The target was a BON domain-containing protein from Nitrospina.

Target sequence: MLRWMSCALLTIALLLPVSTYARELRQPWQILIDSVTYLRGLPEVAWVRVEGHHVLIGWTEPPRRFRAINLTAAKYASRALPKEEVHIVSLRANQDEWHPGSDEPSLCTTAAIKGEIIKTNC

Starting nanobody, numbered sequentially along the chain: QVQLVESGGGLVRTGGSLRLSCAASGSISSKYPVKWYRQAPGLQREWIATILASGKPYYASSVEGRFTGSRENEETVYLYLNNLEPEDTAVYYCEVTPKYNALAYWGQGTQVTVSS

Structure prediction before any mutation:
Amino acid sequence: MLRWMSCALLTIALLLPVSTYARELRQPWQILIDSVTYLRGLPEVAWVRVEGHHVLIGWTEPPRRFRAINLTAAKYASRALPKEEVHIVSLRANQDEWHPGSDEPSLCTTAAIKGEIIKTNC
Amino acid sequence: QVQLVESGGGLVRTGGSLRLSCAASGSISSKYPVKWYRQAPGLQREWIATILASGKPYYASSVEGRFTGSRENEETVYLYLNNLEPEDTAVYYCEVTPKYNALAYWGQGTQVTVSS
Repeated sequence: MLRWMSCALLTIALLLPVSTYARELRQPWQILIDSVTYLRGLPEVAWVRVEGHHVLIGWTEPPRRFRAINLTAAKYASRALPKEEVHIVSLRANQDEWHPGSDEPSLCTTAAIKGEIIKTNC
Repeated sequence: QVQLVESGGGLVRTGGSLRLSCAASGSISSKYPVKWYRQAPGLQREWIATILASGKPYYASSVEGRFTGSRENEETVYLYLNNLEPEDTAVYYCEVTPKYNALAYWGQGTQVTVSS
């Protein structure tokens, strides 16, 4: 009886450590910024930053499709961090000191979880 | 291969002025937005300005009214730094991203030091 339980416990311990350790090294903000790095390659985007579970996009001259870009970013980011509700906030470039809770309105915001949009005014 | 060279940094007193230059090989800076960042020791890089291909500039709140970006020719983008303060001490970088989802190119930076 005890000999079998000892073998099972050792087998479980050997299967978990490497995979679990690798996943826990990346912080949520790193996962979010990596999932939307392509936004920095858009000529109309001045900057991208992350605060908590919010991705903030600073637009110089938002293209006509900027609302669709916001929605797509919400799907990508929320798939990358599937346990969390993620927010993609479009801002003007000069709103660089804006943060969640600011009185100034954003251009638009999209909330998503697991790749599904749950709320948007984009 | 794109090469970017920042220049024009130096040591100035509080209230002084400098002109930074961002030169890119192959006229690439004339076709794409040029972004300026700065980094003080131990801090993350901070976006400070973007000059669009059209020449229209955008500024971070911390530098608006003091810094001016311009395109004066097809090869070089300038950033005029006025009314400098000790808090402006940093290495200044320019960045160009030549097309969507391409890797950005950065220069080695130019040091700006503002003394009291």

All structures and binding effects described here were computed, not measured.

## Design 1: L52R and N101M

With the swaps L52R and N101M, the nanobody was predicted to bind far more weakly than the parent, the best design up to that point. L52, in CDR2, had rested against target T60 and E61, while N101, in CDR3, had no lasting contact. The variant could not be placed reliably on the target. Arginine may have fitted the leucine's site poorly despite the nearby glutamate, but the two swaps could not be separated.

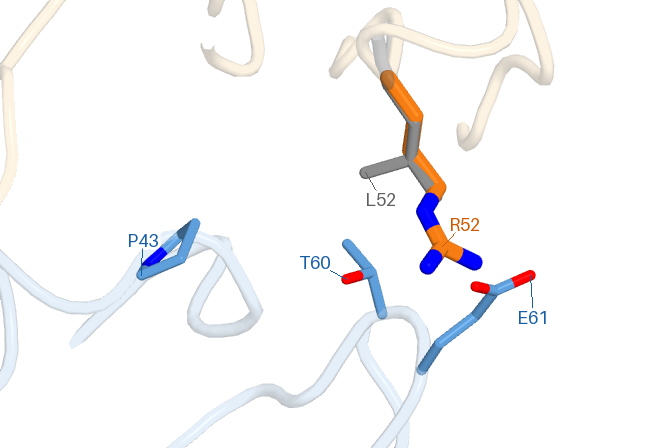
L52R overlaid on the parent's pose near target P43, T60 and E61, with the old side chain gray, the new one orange and target residues blue. These views use one predicted model apiece and draw its polar contacts as dashes; only those that persist from model to model count as bonds in the text.

## Design 2: P33M and N101I

Pairing P33M with N101I made a much poorer predicted binder, with no dependable pose. In the parent, P33 of CDR1 lay against target P43, whereas N101 held no steady contact. Methionine kept the nonpolar character but gave up proline's compact, rigid ring, a possible source of the loss.

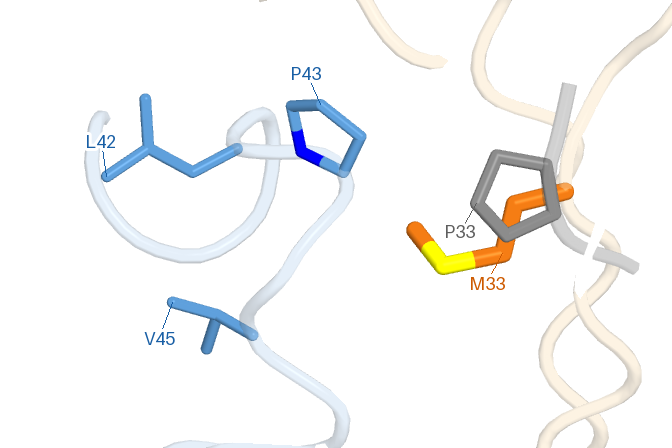
P33M beside target L42, P43 and V45.

## Design 3: Y58V and Y100S

Predicted affinity fell with Y58V and Y100S. Y58, in CDR2, had covered target T60 and hydrogen-bonded to E61, but the shorter valine only grazed T60 and A93. In CDR3, serine lost the faint contact of Y100 with target G41. Position 58 gave up more, suggesting that tyrosine's reach and hydroxyl mattered there.

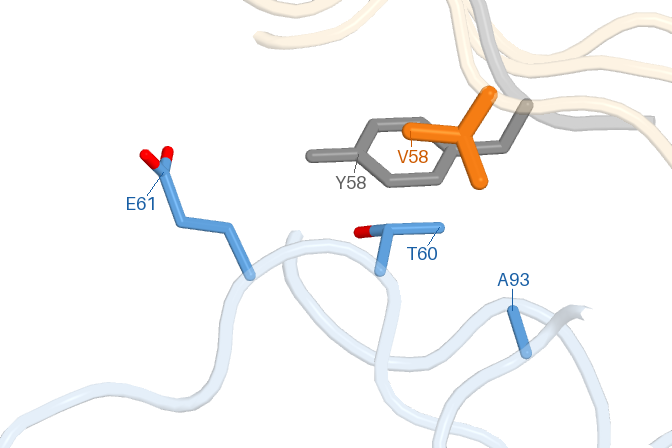
Y58V with target T60, E61 and A93.

## Design 4: A102G

The single swap A102G was predicted to be helpful, and this design became the parent. A102, in CDR3, had no steady contact, while glycine brushed target T37 and Y38. Elsewhere, binder K35 settled against target A46, binder W47 hydrogen-bonded to the A46 backbone, and binder S61 met target E97. Hydrogen bonds from Y58 to target E61 and from S61 to the target N94 backbone were lost. Removing the methyl group may have let the loop sit closer or bend more easily.

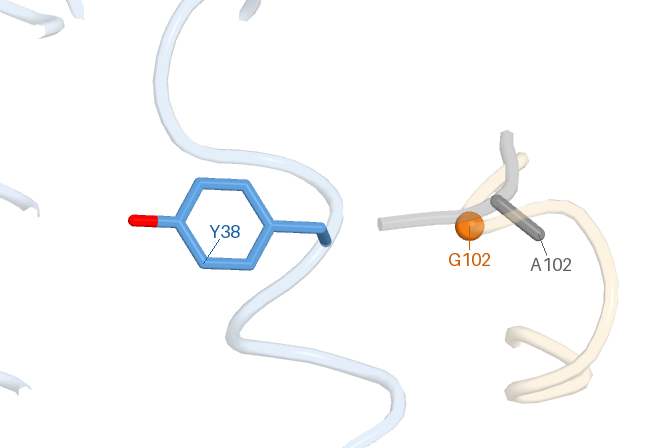
A102G near target Y38, with the old binder overlaid on the new pose.

## Design 5: P33Q and P98D

Together, P33Q and P98D were expected to hurt. Q33 kept proline's contact with target P43 and added a hydrogen bond to its backbone. Position 98, in CDR3, made no lasting contact as either residue. Binder K35 gained a bond to the target V45 backbone, while T97 lost its contact with target R40. The contacts gave no clear explanation, although removing two prolines may have loosened the loops.

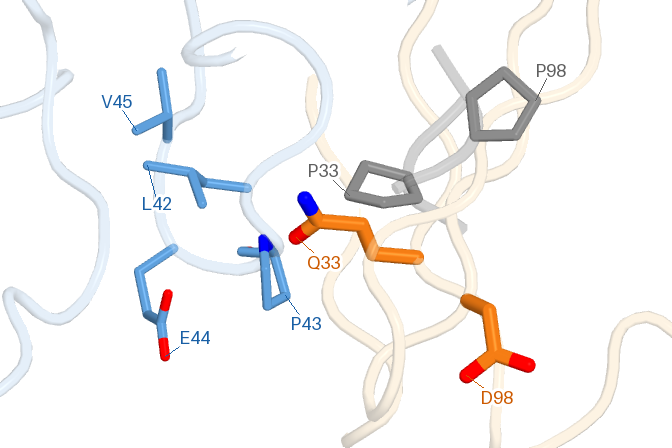
P33Q and P98D, with target L42, P43, E44 and V45.

## Design 6: Y58L and T97K

The design carrying Y58L and T97K was predicted to bind much more weakly, and its pose was uncertain. Y58 had lain on target T60, and T97, in CDR3, against target R40 and G41. Leucine removed the aromatic ring, while lysine put a positive charge where it could be repelled by R40. Either might have been responsible.

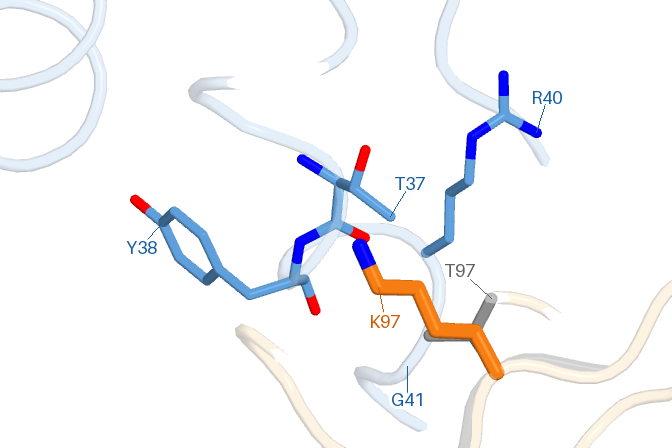
T97K overlaid on the parent's pose, near target T37, Y38, R40 and G41.

## Design 7: P33G and T97I

Combining P33G with T97I lowered predicted affinity sharply. Glycine lost the contact with target P43, and I97 lay against P43 instead of R40 and G41. The binder shifted, so that L52 and Y58 gained contacts with target E61, but its framework lost hold: Y37 no longer bonded to target R40, and W47 lost its bond to A46 and its contact with D96. The CDR2 gains apparently could not compensate.

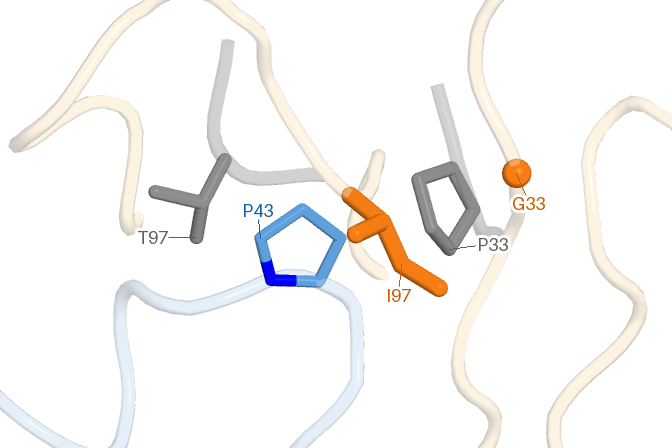
T97I and P33G around target P43, with the old binder overlaid on the new pose.

## Design 8: L52P and G102D

L52P with G102D was predicted to be very harmful, and no trustworthy pose emerged. Both positions had touched the target only lightly, L52 at P43 and T60, and G102 at T37 and Y38. Proline could have distorted the CDR2 backbone, while aspartate added bulk and charge where even removing a methyl group had been predicted to help.

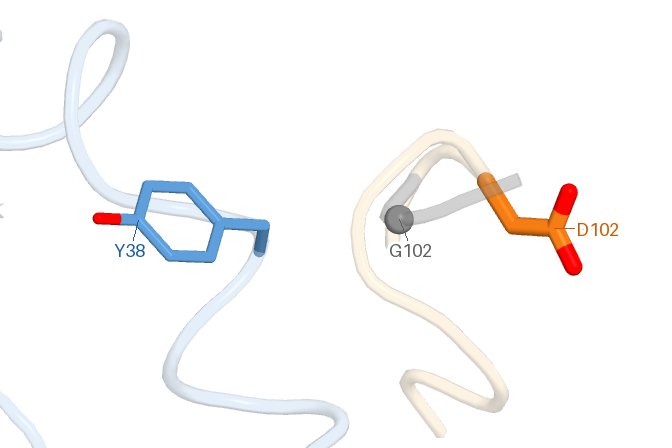
G102D overlaid on the parent's pose, near target Y38.

## Design 9: K31I and Y58E

The swaps K31I and Y58E produced a far poorer predicted binder that lacked a reliable pose. K31, in CDR1, had no steady contact to lose. Y58E seemed the likelier cause, because it replaced the ring lying on target T60 with a negative charge near target E61.

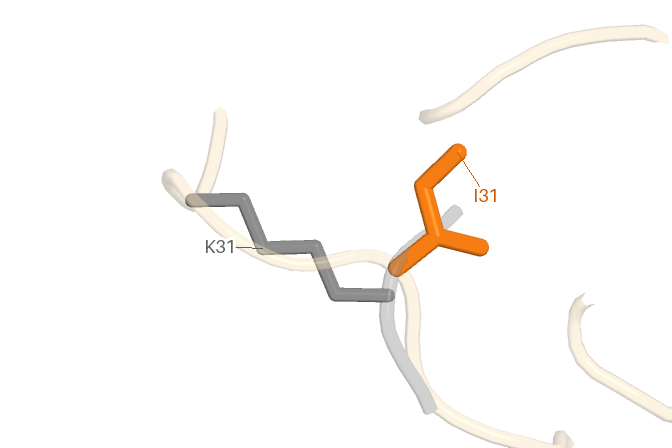
K31I overlaid on the parent's pose, with no target residue close enough to be drawn.

## Design 10: K56H and G102Y

With K56H and G102Y, predicted affinity fell steeply. K56, in CDR2, had formed a salt bridge with target E61, whereas histidine, shorter and mostly uncharged, made no steady contact. Y102 also lost glycine's light touch on target T37 and Y38. The missing charge pair was a plausible cause, though the bulky tyrosine may have contributed.

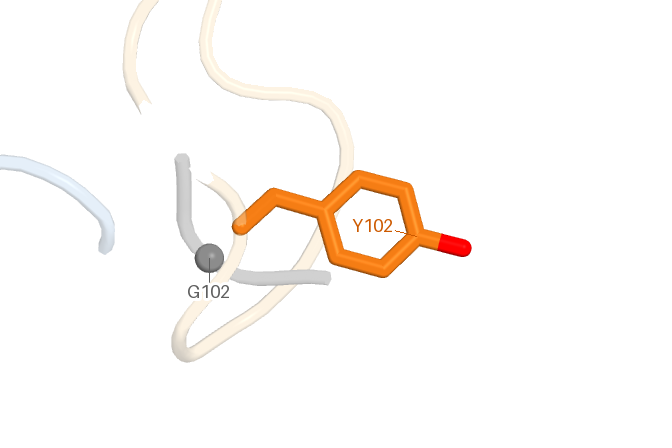
G102Y, with the old binder overlaid on the new pose and no target residue close enough to be drawn.

## Design 11: L52F and Y58M

Two CDR2 swaps, L52F and Y58M, were expected to hurt badly and left the binding pose unresolved. L52 had skimmed target P43 and T60, and Y58 had rested on T60. Both replacements were hydrophobic, so this surface probably required a particular shape as well as nonpolar contact.

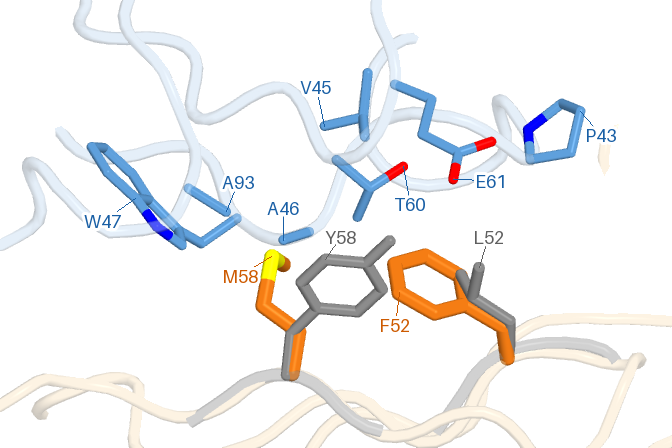
Y58M and L52F overlaid on the parent's pose, with target residues including P43, T60, E61 and A93.

## Design 12: T50N and G102L

The variant with T50N and G102L was predicted to bind more weakly. T50, in CDR2, had pressed against target A46 and hydrogen-bonded to its backbone. Asparagine touched A46 and T60 without that bond, and L102 lost the light contact with target T37 and Y38. Binder Y37 and W47 lost their bonds to target R40 and A46, although K35 and Y58 gained bonds to V45 and E61. Both larger side chains may have disturbed the fit.

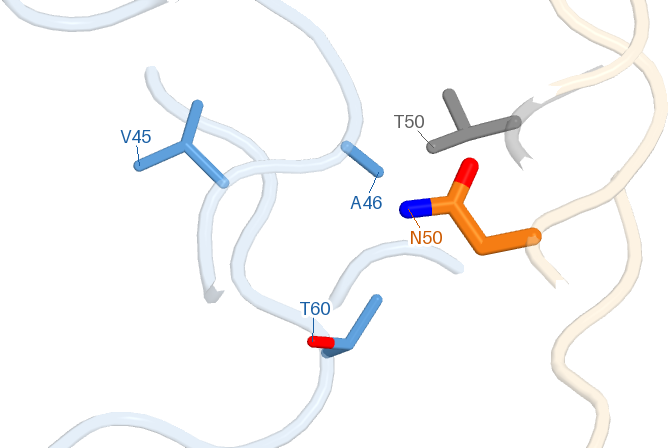
T50N among target V45, A46 and T60.

## Design 13: T50Q and K99E

Introducing T50Q and K99E gave a poorer predicted binder. Q50 stayed against target A46 but bonded to the P43 backbone instead. In CDR3, K99 had sat near the like-charged target R65, and glutamate removed that repulsion while only skimming G41, L42, P43 and R65. The pose moved, and binder W47 lost its bond to A46 and its contact with D96. This displacement may have outweighed the better charge match.

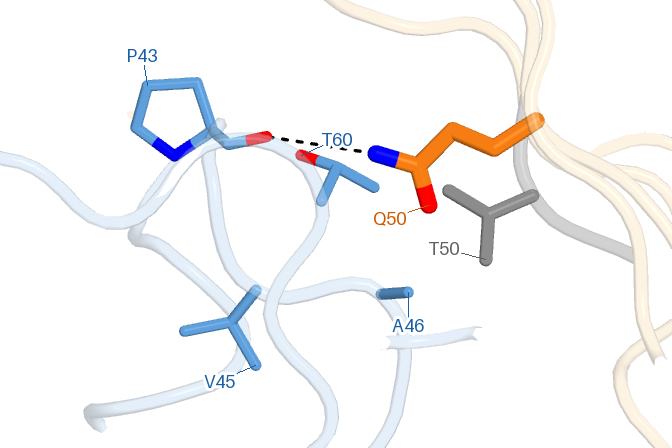
T50Q with target P43, V45, A46 and T60.

## Design 14: T97N and K99P

The CDR3 swaps T97N and K99P were predicted to make the nanobody bind more tightly, and both passed into the new parent. N97 kept threonine's contact with target R40 but left G41, which P99 now touched lightly. Binder Y58 gained contact with target A93, while K35 lost contact with A46. Proline removed the positive charge near target R65 and may have stiffened the loop, though neither swap was tested alone.

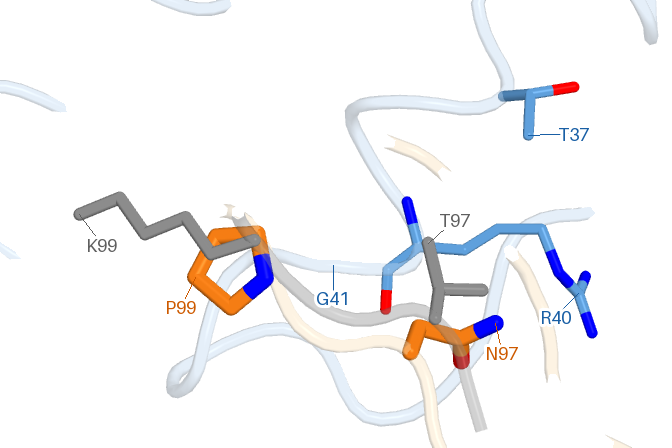
T97N and K99P near target T37, R40 and G41.

## Design 15: P33Q

On its own, P33Q was predicted to be strongly harmful. Glutamine again touched target P43 and bonded to its backbone, and binder K35 and Y37 gained backbone bonds to target V45 and A46. However, binder W47 and T50 lost their bonds to A46, W47 left target D96, and binder R45 came close to the like-charged target R40. Proline's value therefore seemed to lie in setting the geometry of the wider interface, which a new local hydrogen bond could not replace.

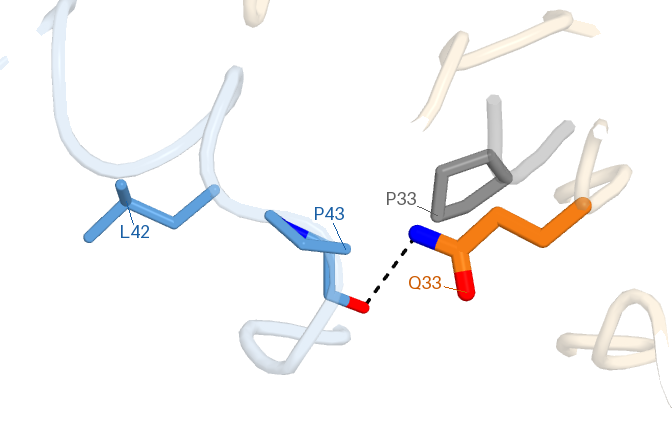
P33Q beside target L42 and P43.

## Design 16: K35I and E95Q

Predicted affinity dropped greatly with K35I and E95Q, and the variant had no credible pose. K35, in CDR1, had hydrogen-bonded to the backbone of target R40, while E95, in CDR3, formed a salt bridge with its side chain. Isoleucine could not donate that bond and glutamine lacked the charge, so the pair probably undid the hold on R40.

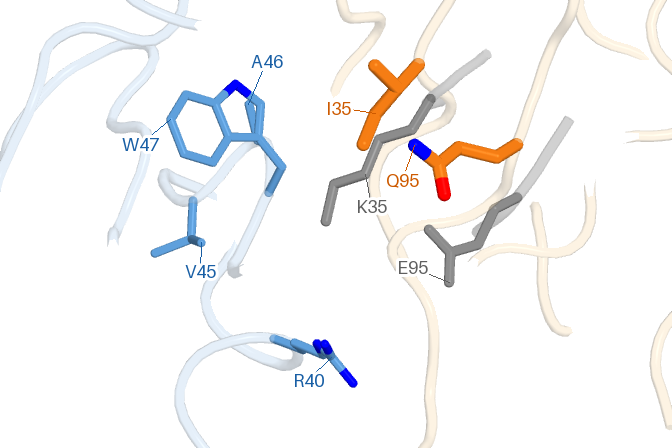
K35I and E95Q overlaid near target R40, V45, A46 and W47.

## Design 17: T50V and P98D

T50V together with P98D was expected to help, and both swaps were kept. Valine, nearly the same shape as threonine, stayed against target A46 without the hydrogen bond, and D98 grazed target G41. Binder K35 bonded to the target V45 backbone, W47 reached A93 and Y58 lay against E61, although W47 lost its bond to A46 and Y58 left A93. Compact shape may have mattered more than polarity at position 50, but the contribution of P98D remained unseparated.

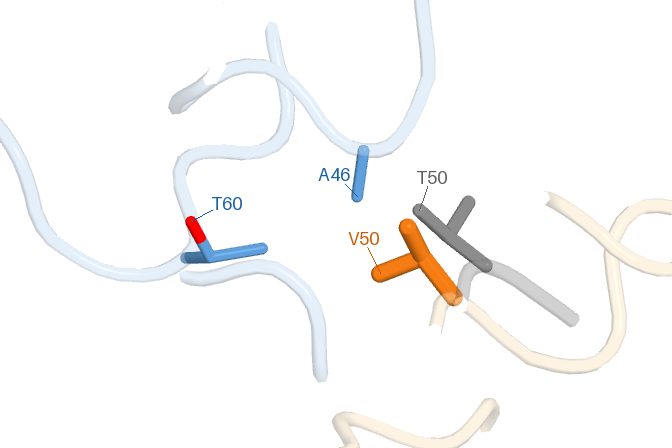
T50V with target A46 and T60.

## The final design

Design 17 was the best overall and a far better predicted binder than the starting nanobody, with a confidently modelled interface. It carried T50V, T97N, P98D, K99P and A102G.

Final sequence: QVQLVESGGGLVRTGGSLRLSCAASGSISSKYPVKWYRQAPGLQREWIAVILASGKPYYASSVEGRFTGSRENEETVYLYLNNLEPEDTAVYYCEVNDPYNGLAYWGQGTQVTVSS

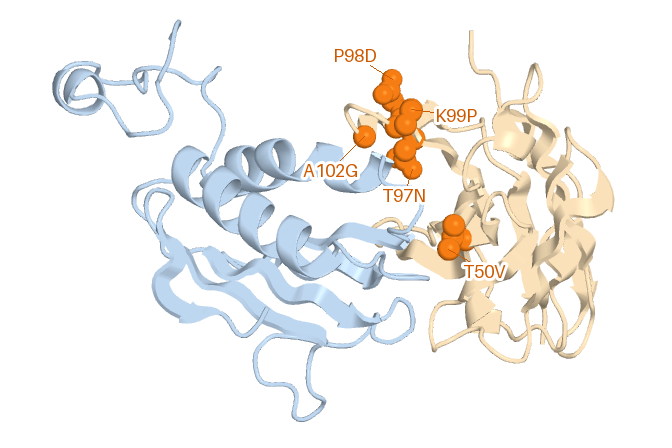
The final complex, with the target pale blue, the binder pale orange and side chains that differ from the start as orange spheres.

## What the target wanted

The predictions favored a binder with rigid P33 against target P43, a small, branched V50 against A46, and aromatic W47 across target A46, W47, A93 and D96. Polar groups anchored the edges. Binder K35 bonded to the backbone of target R40 and V45, Y37 bonded to R40, and S61 bonded to target D96 and E97. Target T60 and E61 were matched by the binder's nonpolar L52, positive K56, and the ring and hydroxyl of Y58. In CDR3, the favored combination was neutral N97 against target R40, followed by D98, P99 and glycine at 102.

The predictions argued against replacing P33 most directly. They also disfavored designs that changed L52, K56 or Y58, removed K35 and E95 together, enlarged positions 50 or 102, or placed lysine or isoleucine at 97, although these lessons came from paired swaps. An added hydrogen bond was not enough when the surrounding fit was disturbed.